The target is a GIY-YIG nuclease family protein from a Candidatus Bathyarchaeota archaeon. Its binding site is made largely of loops, with a patch of aromatic side chains, a glycine-rich stretch and several basic residues.

Target sequence: MMSKGVYTVILELSSGKSIRVGRLGILAFDKGFYGYTGSAMGRGGFSLEGRISRYLRRNIQKPFWHIDYLLLESRLEAVVYAESDRSFEHTVACMLSRDAKPIIGFGSSDCRYGCRSHLHYLGLDPSLAVDAVVSIYRGLNLEPRVICEERFLNRRGLR

Starting minibinder, 65 residues: QSEFEKEKEEMMKDLRVMAREIAAEKGIELSESLLSNAYEMAKFLKENTGYDLLGNFDEAAFNAQ

Backbone model:
């Protein structure tokens, strides 16, 4: 059986951009790192492995998901994830909103209780962005793991 | 777009498997119209398992093809 869990994809925008995100409209983004938090509580492409694999492939021809519009304009920095039989997407997003700017409109179908967004601005430092997310997962007693795509590291001139 | 349609159909197949599994477990009959509509399947999964996909879809992208 494929794993269930929660994940946060960390994306870099190398410059400020205005991006049309489906019917959410045109949203303005500053330069820096963004964390998108989602759940993988299903099978196949809705499993933890399936969702992460999709983000790592980066082979999006047309958007299906609201986050796809941002993926087309950004670079993948890292994926933080943890296995869980319970959904933590909302909890992680709420925790992030305490210290990181939410990008209003991404996320929950329940606006009344929502964390206002599942997409957060994490600043200009990639290490601080990753550490902020990992710290939240650990504070929730999740066992976070981090994938840094080697292709992105090479493109950043670290080799 | 051939690759777009392949990804969309794979996602629809996975949603159907998930919906049918839950329906069988709970003794619920599913309509063919529900099984042909990603939004309706996501609604069914949220209502019956708590797995909430409804805020994440660009519904227009599904219906435009």
């Amino acid at each position: 059986m494929m794993s269930k869990g929660v994940y946060t994809v960390i994306l870099e925008l190398s410059s400020g951009k205005s991006i049309r995100v489906g019917r959410l409209g045109i949203l303005a983004f500053d330069k820096g790192f963004y964390g998108y938090t989602g759940s993988a509580m299903g099978r196949g492409g809705f499993s933890l492995e399936g969702r992460i694999s999709r983000y790592l492939r980066r082979n999006i021809q047309k958007p299906f998901w609201h986050i796809d519009y941002l993926l087309l304009e950004s670079r993948l920095e890292a994926v933080v994830y943890a296995e869980s039989d319970r959904s933590f997407e909302h909890t992680v997003a709420c925790m992030l909103s305490r210290d990181a700017k939410p990008i209003i409109g991404f996320g929950s179908s329940d606006c009344r209780y929502g964390c206002r967004s599942h997409l957060h601005y994490l600043g200009l430092d990639p290490s601080l962005a990753v550490d902020a997310v990992v710290s939240i997962y650990r504070g929730l007693n999740l066992e976070p793991r981090v994938i840094c795509e080697e292709r992105f590291l090479n493109r950043r001139g670290l080799r | 777009q051939s690759e777009f349609e392949k990804e969309k159909e794979e996602m629809m197949k996975d949603l159907r498997v998930m919906a049918r599994e839950i329906a069988a477990e709970k003794g619920i009959e599913l309509s063919e119209s529900l099984l042909s509509n990603a939004y309706e399947m996501a609604k069914f999964l949220k209502e019956n398992t708590g797995y909430d996909l409804l805020g994440n879809f660009d519904e227009a992208a599904f219906n435009a093809q």

Nothing here has been assayed; the structures and all effects on binding are a model's predictions.

At the start, the binder's first helix lies across target Phe46, Phe64 and Trp65, with salt bridges to target Arg43 and Arg54. The binder loop from Tyr51 to Asp58 hydrogen-bonds to the target backbone and leads into the fourth helix. Each step mutates the baseline, the best design so far. Mutated residues are always the binder's, and the partners they contact are the target's.

Step 1 makes p.Asp14Ser and p.Glu21Gln in the first helix. Asp14 hydrogen-bonds to the backbone of target Gly45 and rests on Phe46, while Glu21 forms a salt bridge with Arg43. The predicted direction for binding is downward, so the baseline stays. Ser14 keeps Phe46 but loses the hydrogen bond, and Gln21 only grazes Arg43. Losing either carboxylate could account for the drop.

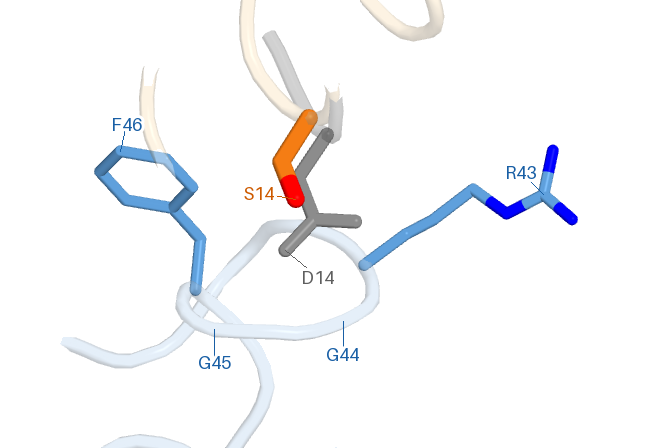
The p.Asp14Ser site beside target Arg43, Gly45 and Phe46, with the old side chain gray, the new one orange and target residues blue. These views use one predicted model apiece and draw its polar contacts as dashes; the text follows the consensus of the predictions, so the two can differ.

Step 2 pairs p.Leu15Tyr in the first helix with p.Phe62Leu in the fourth. Leu15 sits against target Phe46, and Phe62 against Phe64. Predicted binding afterward is much weaker, and the pair is discarded. The model cannot place this variant reliably. Tyrosine may be too large and polar for its spot, or leucine may cover Phe64 less well than a ring does.

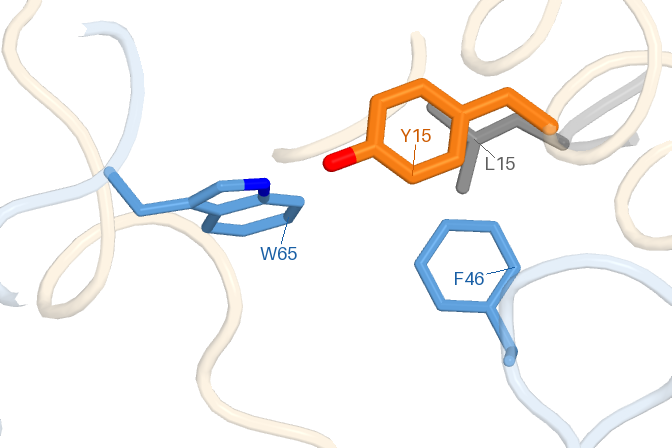
The p.Leu15Tyr site with target Phe46 and Trp65.

Step 3 introduces p.Glu7Gln and p.Ala61Lys. Glu7, in the first helix, pairs with target Arg54 and leans on Phe64; Ala61, in the fourth, brushes Pro63 and Phe64. The model estimates that the mutations diminish binding, and neither is kept. Gln7 retains Phe64 but trades the salt bridge for a hydrogen bond to the Asn59 backbone, probably a poor exchange. Lys61 adds positive charge to a basic neighborhood while only skimming Pro63 and Tyr69.

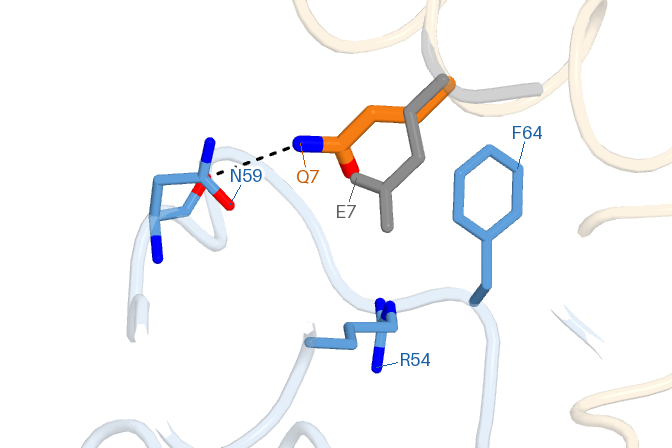
The p.Glu7Gln site with target Arg54, Asn59 and Phe64.

Step 4 combines p.Glu7Asp, shortening the partner of target Arg54, with p.Met18Phe, where the first helix meets Gly42 and Phe46. The prediction points steeply downward, and the baseline holds. There is no dependable pose to inspect, but a rigid ring may fit the glycine-rich loop less easily than flexible methionine.

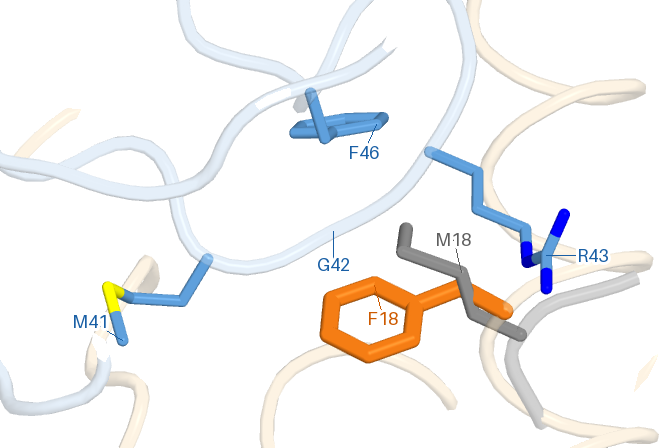
The p.Met18Phe site with target Met41, Gly42, Arg43 and Phe46.

Step 5 makes p.Met18Glu and p.Asp58Tyr. Met18 covers target Gly42 and Phe46, while Asp58, in the loop, bonds backbone to backbone with Phe64 and hydrogen-bonds to Tyr69. Modelled binding is far weaker, so both are dropped. The placement is uncertain; a charge against Phe46 and a bulky ring beside Tyr69 are both plausible costs.

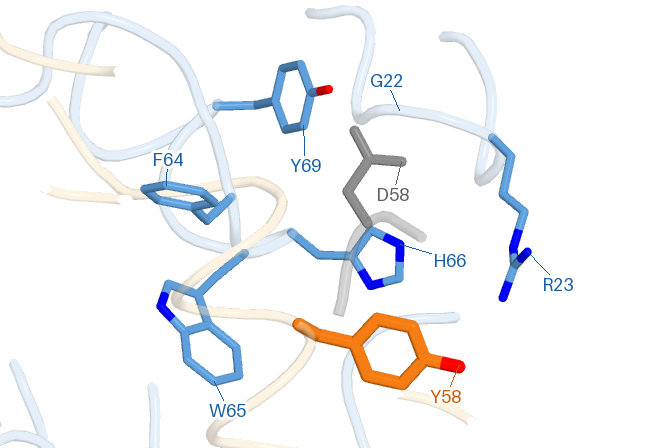
The p.Asp58Tyr variant laid onto the baseline pose, near target Arg23, Phe64, His66 and Tyr69.

Step 6 brings p.Lys46Arg in the third helix and p.Glu59Pro in the fourth. Lys46 has no lasting target contact, and Glu59 makes a salt bridge with Arg23. By the model's estimate binding is about unchanged, and the baseline stays. Binder Arg46 reaches the backbone of target Asp110 and Pro59 rests against Arg23, while binder Phe57 loses its backbone hydrogen bond to His66. The gains and losses may cancel, or these contacts may count for little.

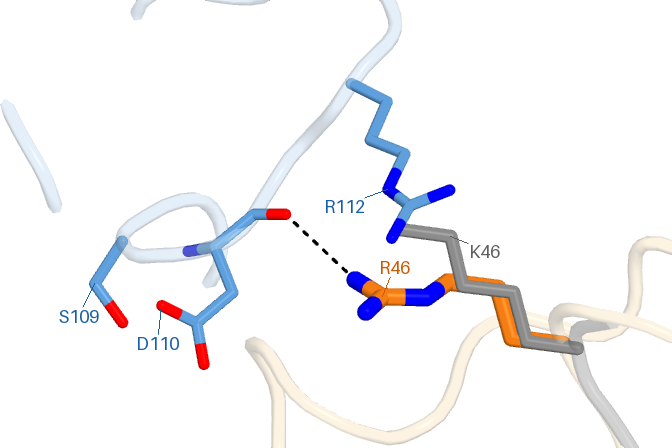
The p.Lys46Arg site with target Ser109, Asp110 and Arg112.

Step 7 tries p.Leu15Val and p.Ala61Val. Leu15 contacts target Phe46, and Ala61 lies just within reach of Pro63 and Phe64. The computed direction is sharply downward, and the pair is set aside. No pose is trustworthy. Valine is branched close to the backbone and forms helices less readily than either original residue, which could matter at both positions.

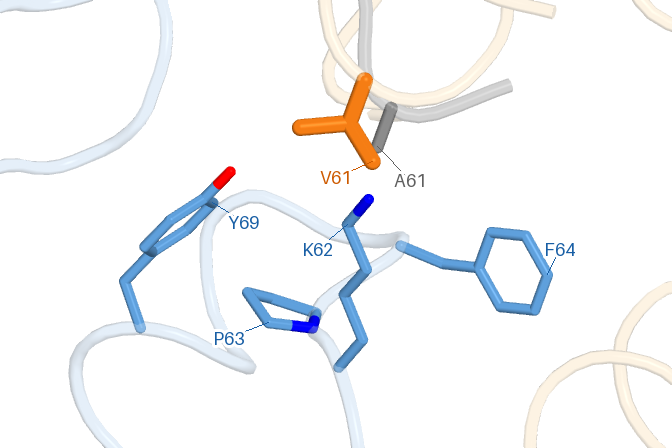
The p.Ala61Val site with target Lys62, Pro63, Phe64 and Tyr69.

Step 8 joins p.Phe4Tyr to p.Asp58Leu. Phe4, early in the first helix, lies against target Lys62 and Phe64; Asp58 bonds to Phe64 and Tyr69. Binding after these mutations is predicted to be weaker, and neither carries forward. The new contacts are unresolved, though leucine's side chain cannot hydrogen-bond as aspartate's can, which may contribute.

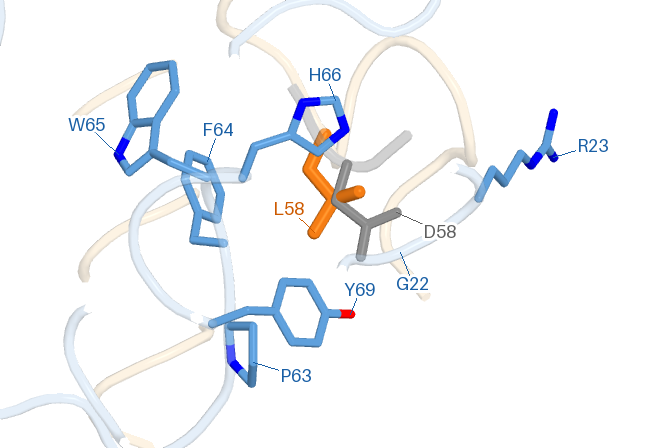
The p.Asp58Leu site with target Arg23, Phe64, His66 and Tyr69.

Step 9 uses p.Glu7Asp with p.Phe62Asn. Both original residues touch target Phe64, and Glu7 also pairs with Arg54. The model estimates greatly diminished binding, leaving the baseline in place. It settles on no clear arrangement, but a small polar asparagine would plausibly strip hydrophobic cover from Phe64.

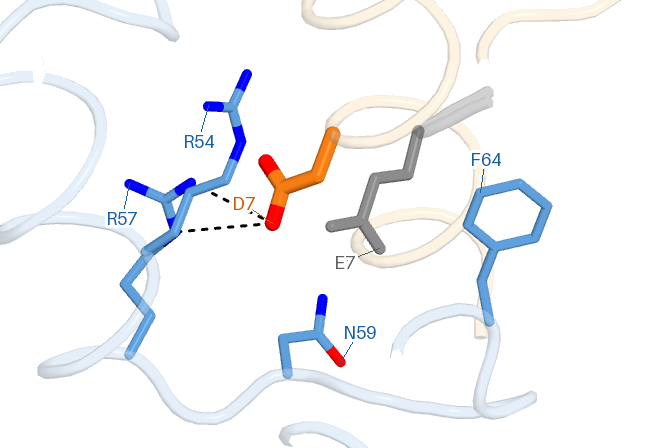
The p.Glu7Asp site with target Arg54, Arg57, Asn59 and Phe64.

Step 10 combines p.Phe4Leu with p.Glu7Asp. Phe4 and Glu7 share target Phe64 and reach Lys62 and Arg54, respectively. Predicted binding moves downward, and the baseline remains. Leu4 and Asp7 keep all those partners, salt bridge included, so the contacts do not explain the loss. Since Asp7 can still reach Arg54, the steeper falls in steps 4 and 9 may owe something to the mutations at binder positions 18 and 62.

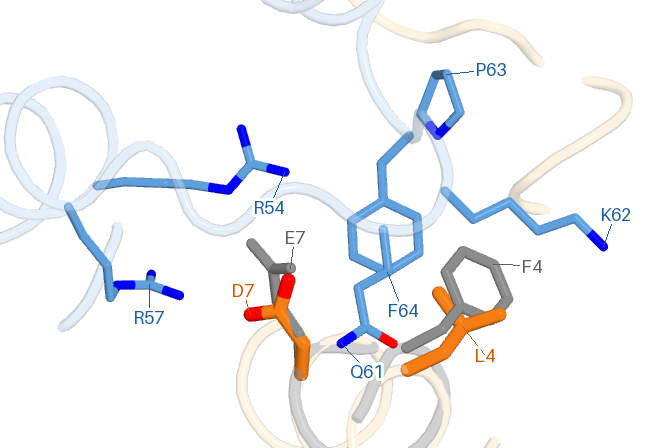
The p.Phe4Leu and p.Glu7Asp sites with target Arg54, Lys62 and Phe64.

Step 11 makes p.Glu7Lys, reversing the charge facing target Arg54, and p.Tyr51Asn in the loop. Tyr51 lies along target Ser39, Ala40 and Met41, hydrogen-bonding to the backbones of Ser39 and Met41. Expected binding is weaker, and both are dropped. Like glutamine before it, Lys7 keeps Phe64 and bonds to the Asn59 backbone, giving up Arg54. Asn51 retains only its packing with Met41.

Elsewhere, binder Leu53 gains a backbone hydrogen bond to target Arg51, and binder Leu54 meets Phe46 and Trp65. Binder Gly55 and Phe57 lose their bonds to His66, and binder Glu21 its packing against Arg43. The loop seems to resettle without making up for what is lost.

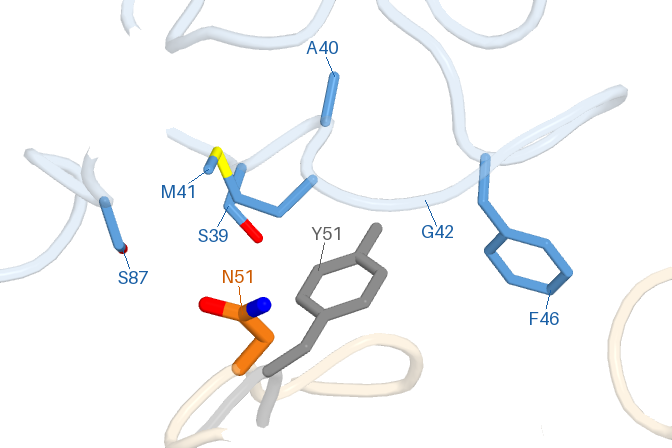
The p.Tyr51Asn site with target Ser39, Ala40 and Met41.

Step 12 introduces p.Asp14Asn and, in the loop, p.Leu53Trp. Both original residues touch target Phe46, and Asp14 also bonds to the Gly45 backbone. The model estimates a large loss of binding, so the baseline stands. Without a reliable structure, the reasons are guesses: tryptophan may crowd Phe46, and a neutral amide may hold the backbone less well than a carboxylate.

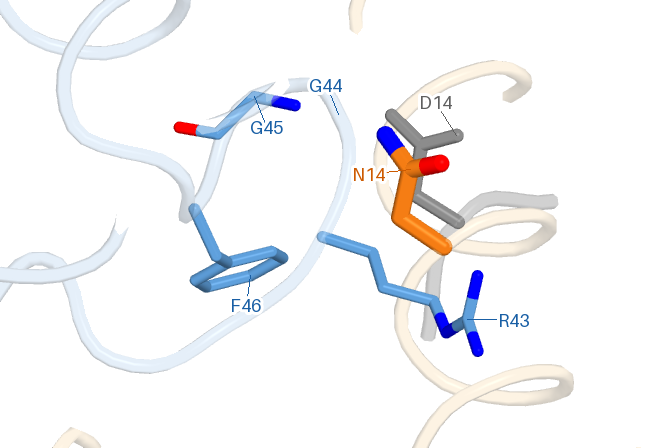
The p.Asp14Asn site with target Arg43, Gly44, Gly45 and Phe46.

Step 13 pairs p.Asp14Lys, at that same Gly45 and Phe46 contact, with p.Phe57Met. In the loop, Phe57 rests on target Trp65 and bonds through its backbone to His66. The predicted direction is strongly downward, and neither is kept. The pose is again uncertain. Lysine may be unwelcome near target Arg43, and methionine gives up a contact between aromatic rings.

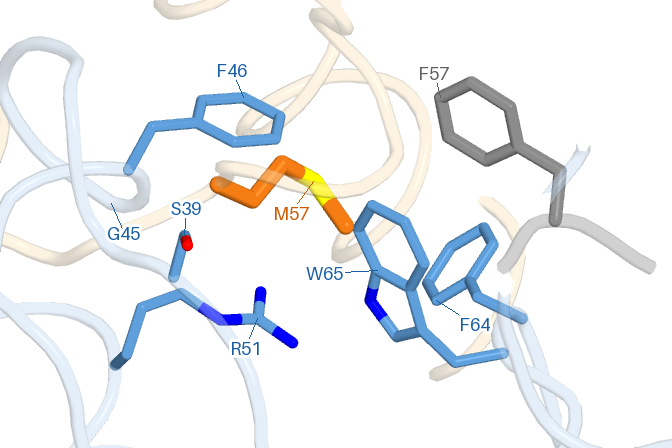
The p.Phe57Met variant laid onto the baseline pose, near target Phe46, Phe64 and Trp65.

Step 14 makes p.Val17Ile in the first helix and p.Asn56Asp in the loop. Val17 hardly reaches target Arg43; Asn56 hydrogen-bonds to Tyr36, touches Trp65 and pairs backbones with His66. Predicted binding is stronger, and this design becomes the baseline. Ile17 now lies against Arg43. Asp56 keeps the bonds to Tyr36 and His66, packs against both, and adds hydrogen bonding with His66 and the Ile67 backbone.

Binder Leu53 also gains a backbone bond to target Arg51, and binder Leu54 meets Phe46 and Trp65, while binder Tyr51 lets go of Ser39 and binder Glu21 loses its packing with Arg43. A carboxylate is a good acceptor for backbone amides, and isoleucine offers more nonpolar surface to arginine's long side chain, so either mutation could supply the gain.

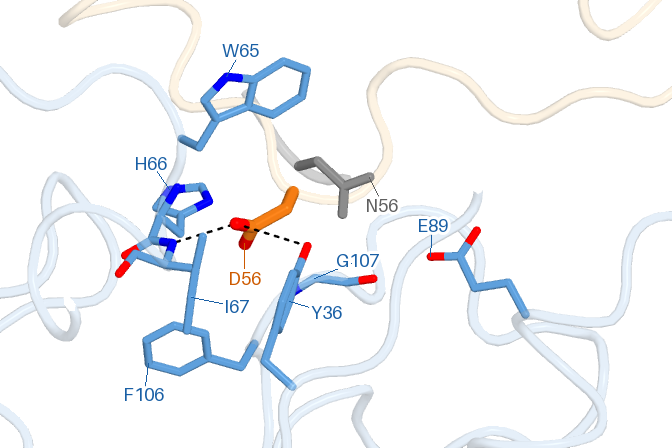
The p.Asn56Asp site with target Tyr36, Trp65, His66 and Ile67.

Step 15 tries p.Ile17Arg and p.Phe57His, at residues that rest on target Arg43 and Trp65, respectively. The model estimates that binding is much diminished, so the step 14 baseline stays. The variant has no well-defined placement. Arginine could repel Arg43, and histidine offers Trp65 a smaller, more polar ring.

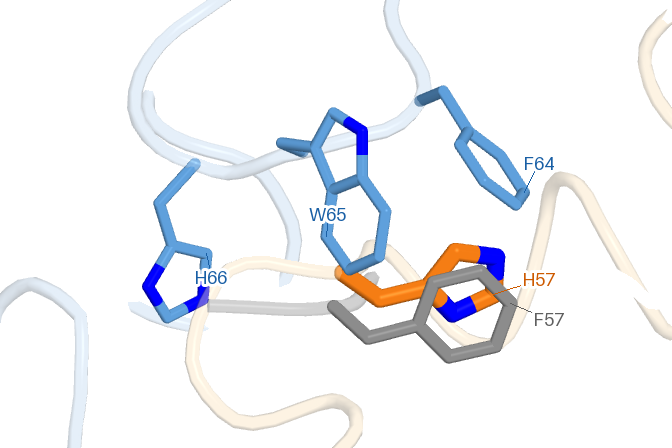
The p.Phe57His site with target Phe64, Trp65 and His66.

Step 16 combines p.Ala42Met in the third helix with p.Gln65Glu at the C-terminus. Ala42 makes no consistent target contact, and Gln65 only grazes Lys62. The predicted direction is upward, and both mutations enter the baseline. Binder Met42 reaches target Trp65, while binder Glu65 remains at the fringe of Lys62. Binder Tyr51 recovers Ser39 and packs against Ala40.

Meanwhile, the backbone bonds from binder Phe4 to target Gln61 and from binder Leu53 to target Arg51 disappear, as does the packing of binder Glu7 on Arg54, though that salt bridge survives. Extra cover for Trp65 is an appealing explanation, but the new negative charge near Lys62 may also help.

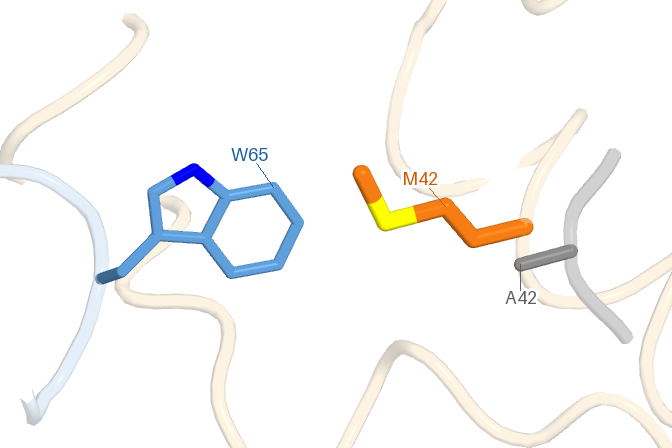
The p.Ala42Met site with target Trp65.

Step 17 makes p.Glu3Asp and p.Met11Ala in the first helix. Glu3 touches target Gln61, and Met11 spans Phe46, Phe64 and Trp65. Computed binding is about the same, and the baseline is retained. Asp3 still meets Gln61, but Ala11 reaches only Phe46. The contacts do not explain why losing so much packing has so little effect.

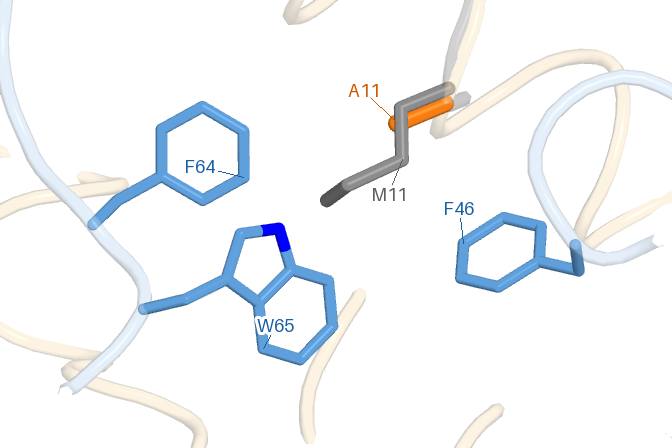
The p.Met11Ala site with target Phe46, Phe64 and Trp65.

The best design overall comes from step 16. It carries p.Val17Ile, p.Ala42Met, p.Asn56Asp and p.Gln65Glu, has a confidently modelled interface, and is predicted to bind far better than the starting design.

Final sequence: QSEFEKEKEEMMKDLRIMAREIAAEKGIELSESLLSNAYEMMKFLKENTGYDLLGDFDEAAFNAE

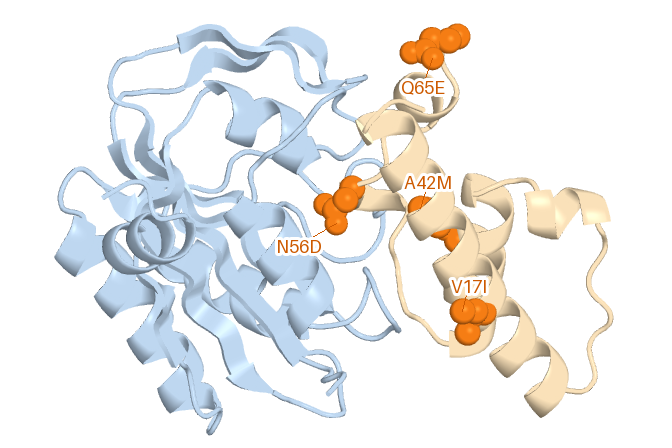
The whole final complex, with the target pale blue, the binder pale orange and side chains that differ from the start as orange spheres.

The predictions favor a binder that surrounds target Phe46, Phe64 and Trp65 with well-fitted hydrophobic side chains. Binder Leu15, Met18 and Leu53 cover Phe46; Phe4, Phe57 and Phe62 cover Phe64; and Met42, Leu53 and Phe57 meet Trp65. Binder Met11 touches all three rings, yet its bulk appears dispensable.

Around that core, they favor acids with specific partners: binder Glu7 for target Arg54, Asp14 for the Gly45 backbone, Glu21 for Arg43, Asp56 for Tyr36 and Asp58 for Tyr69. Binder Tyr51 suits the backbone of Ser39 and Met41, Ile17 suits the flank of Arg43, and the binder loop should keep its backbone pairing with Phe64 and His66. Binder positions 3, 46 and 59 look more forgiving.

Because mutations come in pairs, each single-position preference is an inference. With that caution, the predictions argue against removing the acids at binder positions 7, 14, 21 and 58, adding positive charge near the target's basic residues, pushing larger rings against Phe46, or giving up the phenylalanines at binder positions 57 and 62.